An exposed strand edge offers a binder backbone hydrogen bonds, but water competes for them, and the neighbouring side chains must also be accommodated. On this target, a CinA family protein from Chloroflexota, such an edge lay beside a helix bearing both charged and nonpolar groups.

Target sequence: MEEPLEVVLGRLLRERGLTLAVAESCTGGLIGHRITDVPGSSAYYVGSVTAYAYEAKEILLGVRHNTLYEHGAVSRETALEMARGIRRVLRADLGLAVTGIAGPGGGTEEKPVGLVYIALSAPEGEWVERHVWEGGRQANKAASAEAALDLVRRYLEGKTASGGLAGPGPSGWGEGESRRQL

Starting binder, a 66-residue miniprotein: RRRRLEMSNGAKVVLEEREDGTLILHVEAERPFDDEEWAELFRIADELEAEYGRNVKIWIQYSRRR

This is the structural model for those sequences.
């Protein structure tokens, strides 16, 4: 019996006293839906915006016009601005964003169907992930929601593990000194 | 496996390849990047993705922690 990610996430958020806000596009509200399935999620979940059109990303999340028209809605740049935007608008500790192409259409050679960017904005750092899912439309939406929740979970676990590491920092440069005893 | 890189602004950048094949680009920054610095980082990620044929995850930690 494995706990769903949204349950694990809620426990971690409560333990750390952190709040989460979510900006969705291709997932259509699925992330917020899963979070709210957890009783008591209002203690840490501020809310979500589903910003599907370019204009909605600009109006609701403050994604810059030039970012959208130079890089497209499905880009690292847009995902990061969506994450920062939702964090700012809802005054949450963490902002999570997802934008991508669930399919079956909408892809190009450079941006294939299944391409999804996930971003997390936090006080001590920022994360951006690129994924290319190979399922159908519903499977790609579900995979995107799962990966987004997992990103937050990994961030929260990293914050617990190191006291000063939100992820591994670089260890030395030049030769790989951390493996010298190999 | 780890591979050291450096941005033109001097930020420390490390590419980590994990055992499951995941590529993580670790960046330590003193301050949030401006648009040009982000563009450079994303270009580095694109180049690494082309070189390795795999997706790159970007993890940026801000070193200012007071």
């Amino acid at each position: 019996m494995e706990e769903p990610l949204e349950v694990v996430l809620g426990r971690l958020l409560r333990e750390r006293g952190l709040t989460l806000a979510v900006a969705e596009s291709c997932t259509g509200g699925l992330i917020g839906h899963r979070i709210t399935d957890v009783p008591g999620s209002s203690a840490y979940y501020v809310g979500s915006v589903t910003a599907y059109a370019y204009e909605a990303k600009e109006i609701l999340l403050g994604v810059r016009h030039n970012t959208l028209y130079e890089h497209g809605a499905v880009s690292r740049e847009t995902a990061l601005e969506m994450a920062r935007g939702i964090r700012r608008v809802l005054r949450a500790d963490l902002g999570l964003a997802v934008t991508g192409i669930a399919g079956p259409g909408g892809g190009t050679e450079e941006k294939p169907v299944g391409l999804v960017y996930i971003a997390l904005s936090a006080p001590e750092g920022e994360w951006v992930e690129r994924h290319v899912w190979e399922g159908g439309r519903q499977a790609n939406k579900a995979a995107s929601a799962e990966a987004a929740l997992d990103l937050v979970r990994r961030y929260l676990e990293g914050k617990t593990a190191s006291g000063g590491l939100a992820g591994p920092g670089p260890s030395g440069w030049g030769e790989g000194e951390s493996r010298r005893q190999l | 496996r780890r591979r050291r890189l450096e941005m033109s602004n001097g930020a420390k950048v490390v590419l980590e390849e994990r055992e499951d094949g995941t590529l993580i680009l670790h960046v330590e920054a003193e301050r949030p990047f401006d648009d040009e610095e982000w563009a450079e980082l994303f270009r580095i990620a694109d180049e690494l993705e082309a070189e390795y044929g795999r997706n790159v995850k970007i993890w940026i930690q801000y070193s200012r922690r007071r």

All structures and binding effects came from evaluating modelled interfaces, and none was measured. Initially, the binder's fourth strand paired with target E124, E126 and V128. On the binder's helix, W38 and F42 rested against target L80, while D46 and E49 formed salt bridges with target R76. Each round's edits were made on the best design so far, called the parent.

## Round 1: V56D

Predicted engagement of the target by the V56D variant waned sharply. Binder V56, in the fourth strand, had grazed target R76, V128 and R130, whereas aspartate only brushed R130. The binder shifted, and its N55 lost hold of R130. Despite the arginines nearby, a carboxylate may have been poorly suited to a partly sheltered strand position. The parent was retained.

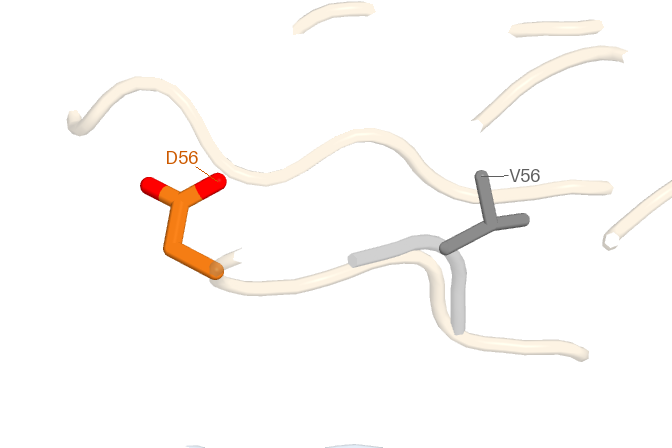
V56D with the old binder laid onto the new pose, showing the old side chain in gray and the new in orange; target residues, blue elsewhere, are too distant to be drawn. Only one of the repeated predictions is pictured each time, with dashes for its possible hydrogen bonds; some don't hold up in repeat predictions, and the text doesn't count them.

## Round 2: Q61L

With Q61L, binding was predicted to be comparable to the parent's. Further along the same strand, glutamine had lightly touched target E124, G125 and L165. Leucine packed against E124, but extra nonpolar surface near the end of the pairing apparently offered little, and the edit was dropped.

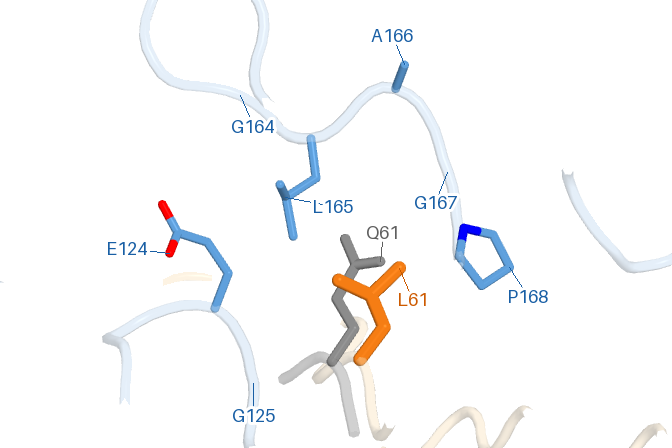
Q61L beside target E124, G125 and L165.

## Round 3: I60A

I60A probably left the binder holding the target more tightly, according to the model. Both isoleucine and alanine made a backbone hydrogen bond with target E126, so the contacts did not explain the gain. Removing a branched side chain may have let the binder settle into its shifted pose. This variant became the parent.

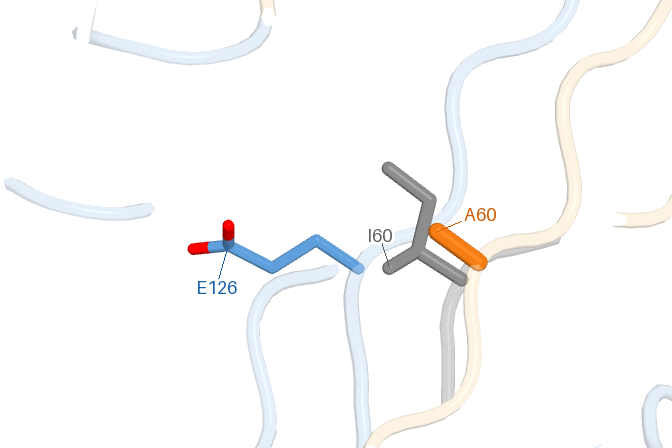
I60A opposite target E126.

## Round 4: N55S/Y62W

The N55S/Y62W variant was predicted to bind more avidly than the parent. At one end of the binder's pairing strand, S55 kept the hydrogen bond and packing with target R130 but gave up contact with H131. At the other, W62 kept the backbone bond to target E124 and covered E124, G125 and E126, losing tyrosine's hydrogen bond to E126. A broad indole plausibly suited the flat surface over a glycine, although neither edit was tested alone. Both were carried forward.

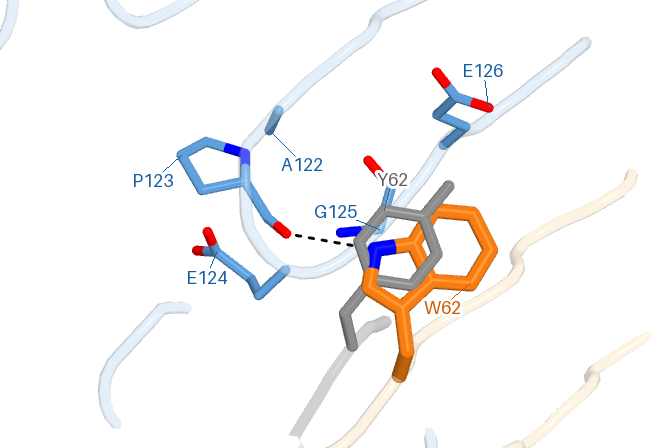
Y62W against target A122 through E126.

## Round 5: E28K/E30Q/A45Y/E49N

Modelled engagement by the E28K/E30Q/A45Y/E49N variant fell steeply. In the binder's helix, E49 had formed salt bridges with target R76 and R130, but neutral asparagine made no lasting contact, and the bulky Y45 only skimmed R76, Y117 and R130. K28, in the third strand, reached target W173 and G174, while loop residue Q30 stayed uninvolved. Lost charge pairing was a plausible cause, though not an isolated one. The parent stood.

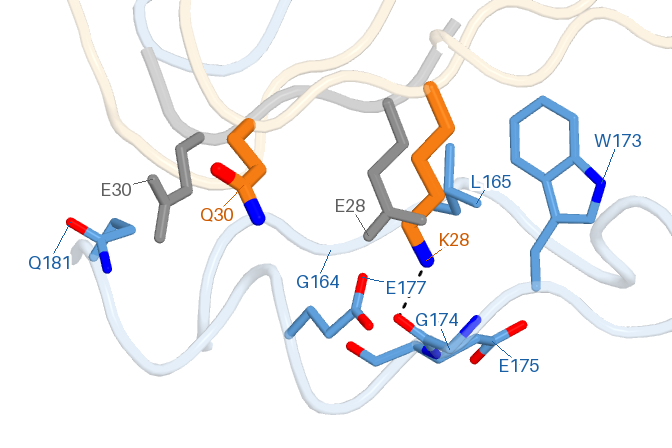
E28K and E30Q near target G164, W173 and G174.

## Round 6: E49D/G53P/R54K/W59Q

With E49D/G53P/R54K/W59Q, binding was expected to be better. The shorter D49 preserved the salt bridges to target R76 and R130 and also packed against R130. The binder's loop, previously disengaged at positions 53 and 54, now made backbone hydrogen bonds from P53 to target R130 and from K54 to V132. Strand residue Q59 still lay against target W127, without tryptophan's hydrogen bond to E129.

In the shifted pose, binder F42 gained packing with target L80 and A45 with R76, although S55 lost its earlier contacts with R130 and D46 approached the like-charged E77. Proline may have stiffened the loop in a shape that extended the strand pairing, but credit belonged to the set, which passed whole into the new parent.

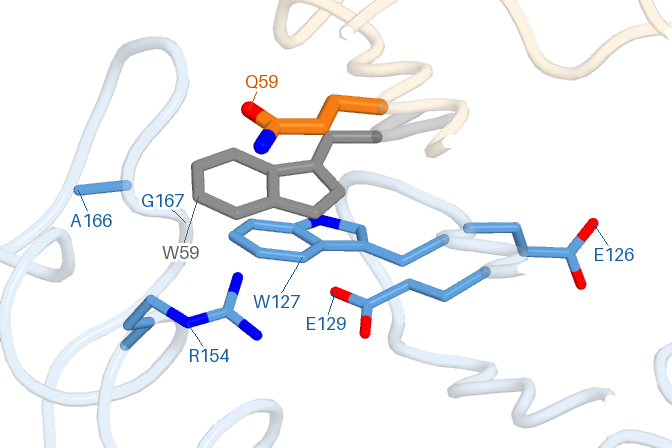
W59Q near target W127, E129 and R154.

## Round 7: L15F/I44H/K57I/Q61N

L15F/I44H/K57I/Q61N probably left the binder attached about as tightly, by the model's estimate. Binder positions 15, in the second strand, and 44, in the helix, had no regular target contact before or after. I57 kept lysine's packing on target E129 while removing a positive charge near R154, and N61 hydrogen-bonded to W127. These seemingly helpful changes produced no net gain and were not kept.

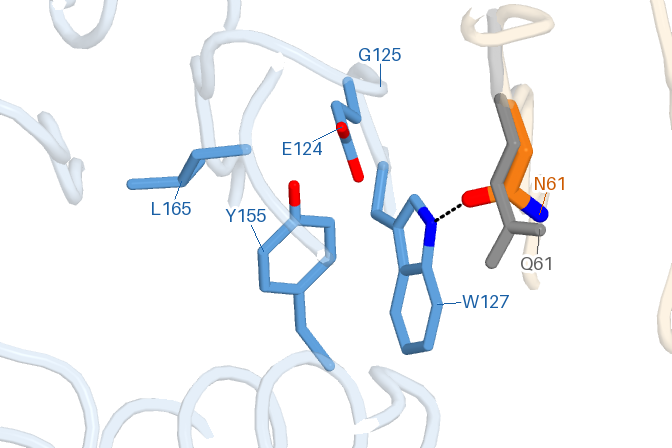
Q61N near target G125, W127 and Y155.

## Round 8: F33Q/D49E

The F33Q/D49E variant was predicted to bind far less avidly than the parent. E49 matched aspartate's contacts with target R76 and R130, and loop residue 33 remained at the fringe of target R84. However, the binder moved, losing the packing of F42 on target L80 and of A45 on R76. The longer acid may have displaced the helix, or phenylalanine may have supported the binder's own fold. Both edits were discarded.

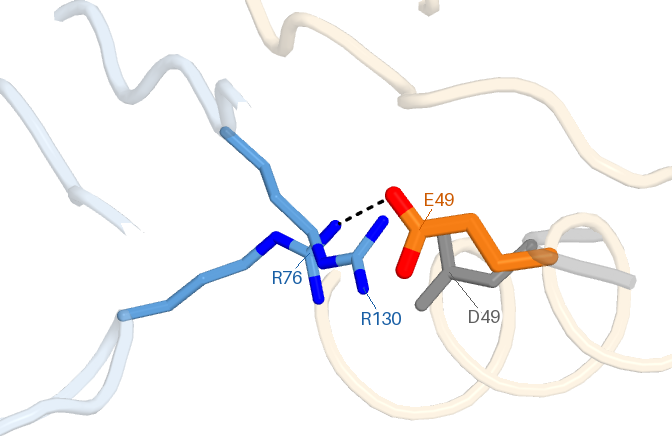
D49E with target R76 and R130, the old binder laid onto the new pose.

## Round 9: K54E/Q61N

Computed engagement by the K54E/Q61N variant persisted essentially unchanged. The backbone bond from binder residue 54 to target V132 survived the charge reversal, even with glutamate close to target E134, suggesting that the main chain mattered most there. N61 again hydrogen-bonded to target W127 without evident benefit. The parent was unchanged.

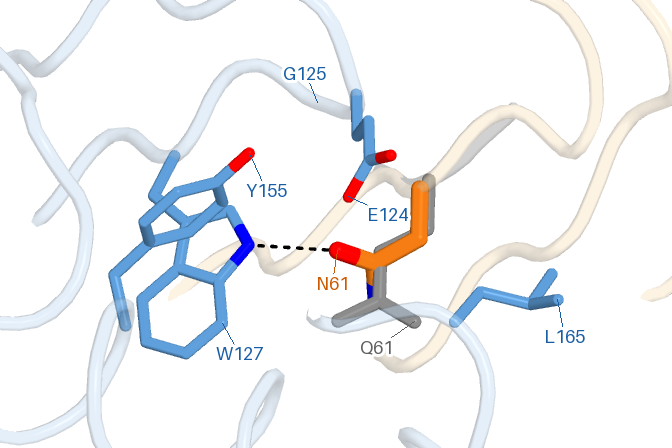
Q61N with target E124, W127 and L165.

## Round 10: F33N/Y52E

With F33N/Y52E, binding was predicted to be poorer. These binder loop residues had only grazed target R84 and R130, respectively, and their replacements made no persistent contact. The backbone bonds from P53 to target R130 and K54 to V132 also disappeared. One or both aromatic rings may therefore have helped to position the binder's backbone, and both were retained.

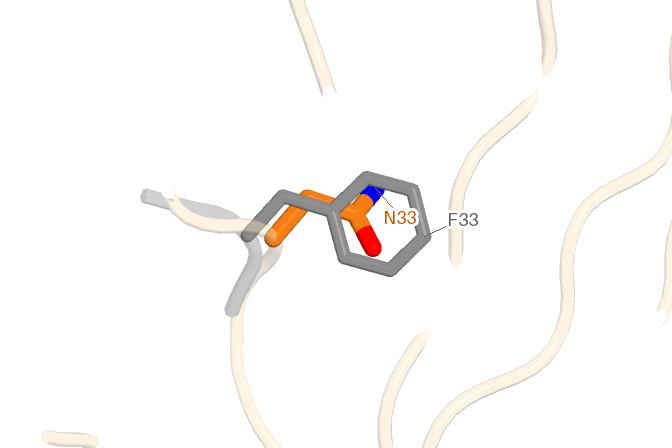
F33N with the old binder laid onto the new pose and no target residue near enough to draw.

## Round 11: L15A/D49A/A50K/Q59P

L15A/D49A/A50K/Q59P probably left the binder much more loosely attached, and the model found no reliable pose. In the parent, L15 and A50 had made no regular target contact, D49 had paired with target R76 and R130, and Q59 had rested on W127. Alanine removed the acid, while proline, lacking an amide hydrogen, could have distorted the pairing strand. The causes could not be separated, and the set was rejected.

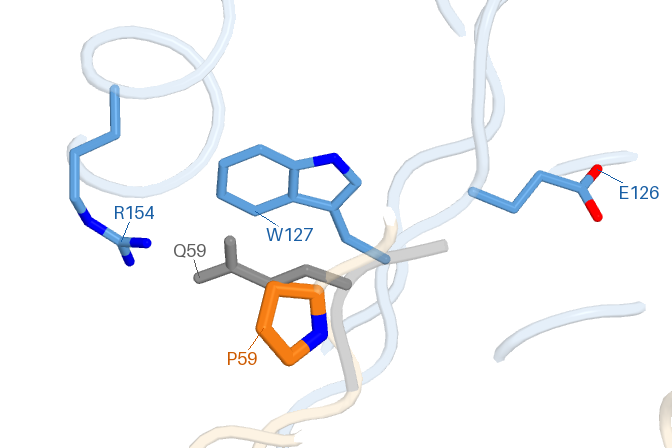
Q59P near target E126, W127 and R154, the variant laid onto the parent's pose.

## Round 12: I58R

The I58R variant was expected to bind far less avidly than the parent, and it could not be placed with confidence. Binder I58 had made a backbone hydrogen bond with target V128 in the middle of the pairing. Arginine would presumably have crowded this nonpolar spot and brought positive charge toward target R76 and R130. Isoleucine stayed.

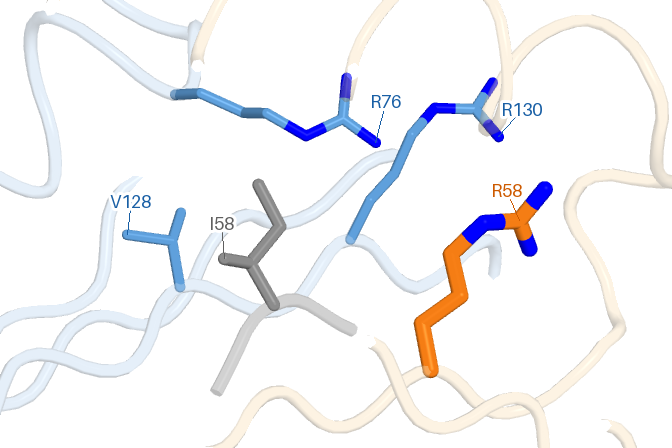
I58R near target R76, V128 and R130, the variant laid onto the parent's pose.

## Round 13: D49R/K54Y

Predicted engagement by the D49R/K54Y variant dropped markedly, leaving no dependable pose. Arginine replaced the binder acid that had attracted target R76 and R130, making repulsion a likely explanation. Position 54, bonded through its backbone to target V132, had accepted other side chains, although harm from tyrosine could not be excluded. Neither edit was adopted.

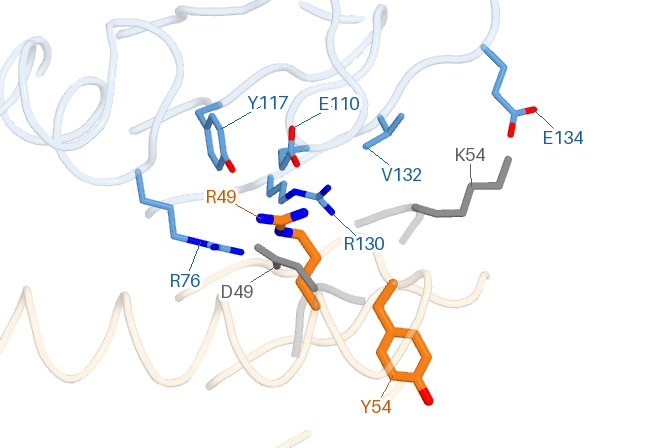
D49R and K54Y near target R76, R130 and V132, the variant laid onto the parent's pose.

## Round 14: S55D/R64P

With S55D/R64P, binding was computed to be poorer. Binder S55 had hydrogen-bonded to the backbone of target R130, whereas aspartate bonded to and packed against H131, and the neighbouring K54 lost its link to V132. Loop residue 64 went from no stable contact to brushing target P123. Fraying of the strand pairing may have outweighed the new contacts, and the parent was kept.

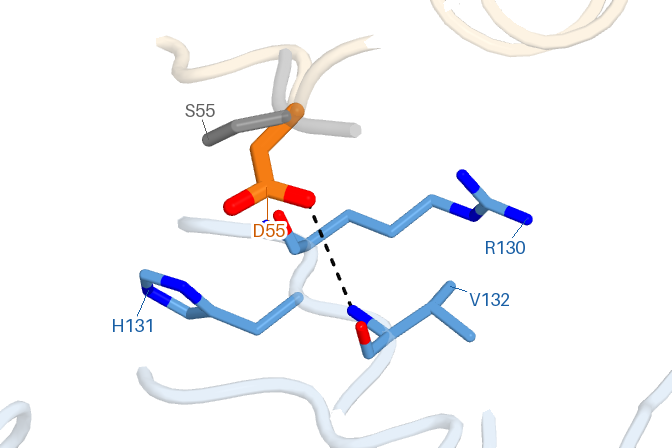
S55D beside target R130, H131 and V132, the old binder laid onto the new pose.

## Round 15: F33H/F42Y/A45W/V56A

F33H/F42Y/A45W/V56A probably left the binder holding much less tightly, in a different modelled pose. On the binder's helix, Y42 still met target R76 and E77 but lost phenylalanine's packing with L80 and V128, while W45 spread beyond R76 to V128 and R130. A56 retained a backbone bond to R130, and H33 no longer reached R84. Added bulk may have pried the helix off the nonpolar patch, though no edit was isolated. None was retained.

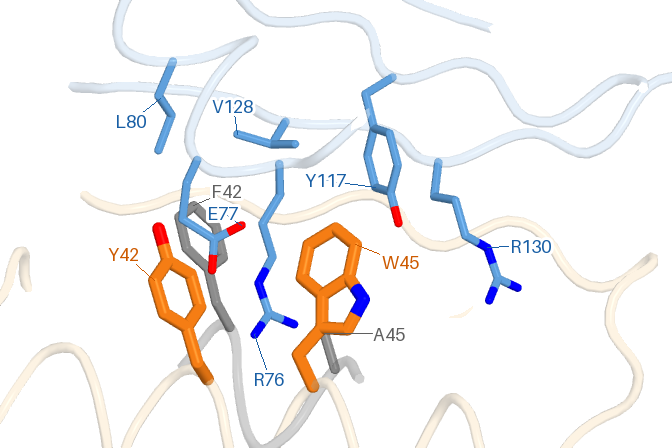
F42Y and A45W with target R76, E77, L80, V128 and R130.

## Round 16: A45Q/V56E/Q59W/R64I

The A45Q/V56E/Q59W/R64I variant was predicted to bind far less avidly, with no trustworthy pose. In the parent, A45 had packed on target R76, V56 had paired with the R130 backbone, Q59 had lain against W127, and binder R64 had been free. Earlier parents had carried W59, so suspicion fell more on the enlarged residue 45 and the acid at 56, which recalled round 1. The parent remained.

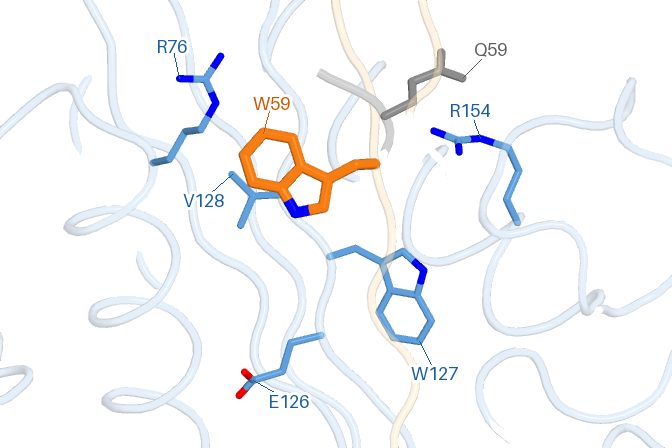
Q59W near target E126, W127 and R154.

## The final design and what the site favored

The best design came from round 6. It carried E49D/G53P/R54K/N55S/W59Q/I60A/Y62W and was predicted, with a confidently modelled interface, to bind far better than the starting binder.

Final sequence: RRRRLEMSNGAKVVLEEREDGTLILHVEAERPFDDEEWAELFRIADELDAEYPKSVKIQAQWSRRR

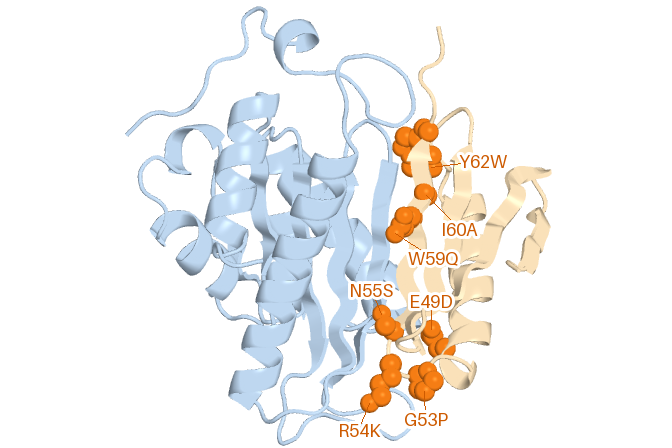
The final complex, with the target in pale blue, the binder in pale orange and side chains that differ from the start as orange spheres.

The predictions favored backbone pairing along the target edge from E124 to V132, supplied by binder residues 54, 56, 58, 60 and 62. The preferred side chains were branched and nonpolar at 56 and 58, small at 60 and aromatic at 62, with P53 and S55 at the entry to the strand. On the binder's helix, the best arrangement set W38 and F42 against target L80, a small residue at 45, and acids at 46 and 49 facing R76, with D49 also reaching R130. Positions 54, 57 and 61 appeared more permissive.

The predictions most directly disfavored aspartate at binder position 56 and arginine at 58. Evidence from combined edits also argued against removing or reversing the charge at 49, enlarging 45, placing proline within the pairing strand, and replacing F33 or Y52, even though these rings scarcely met the target.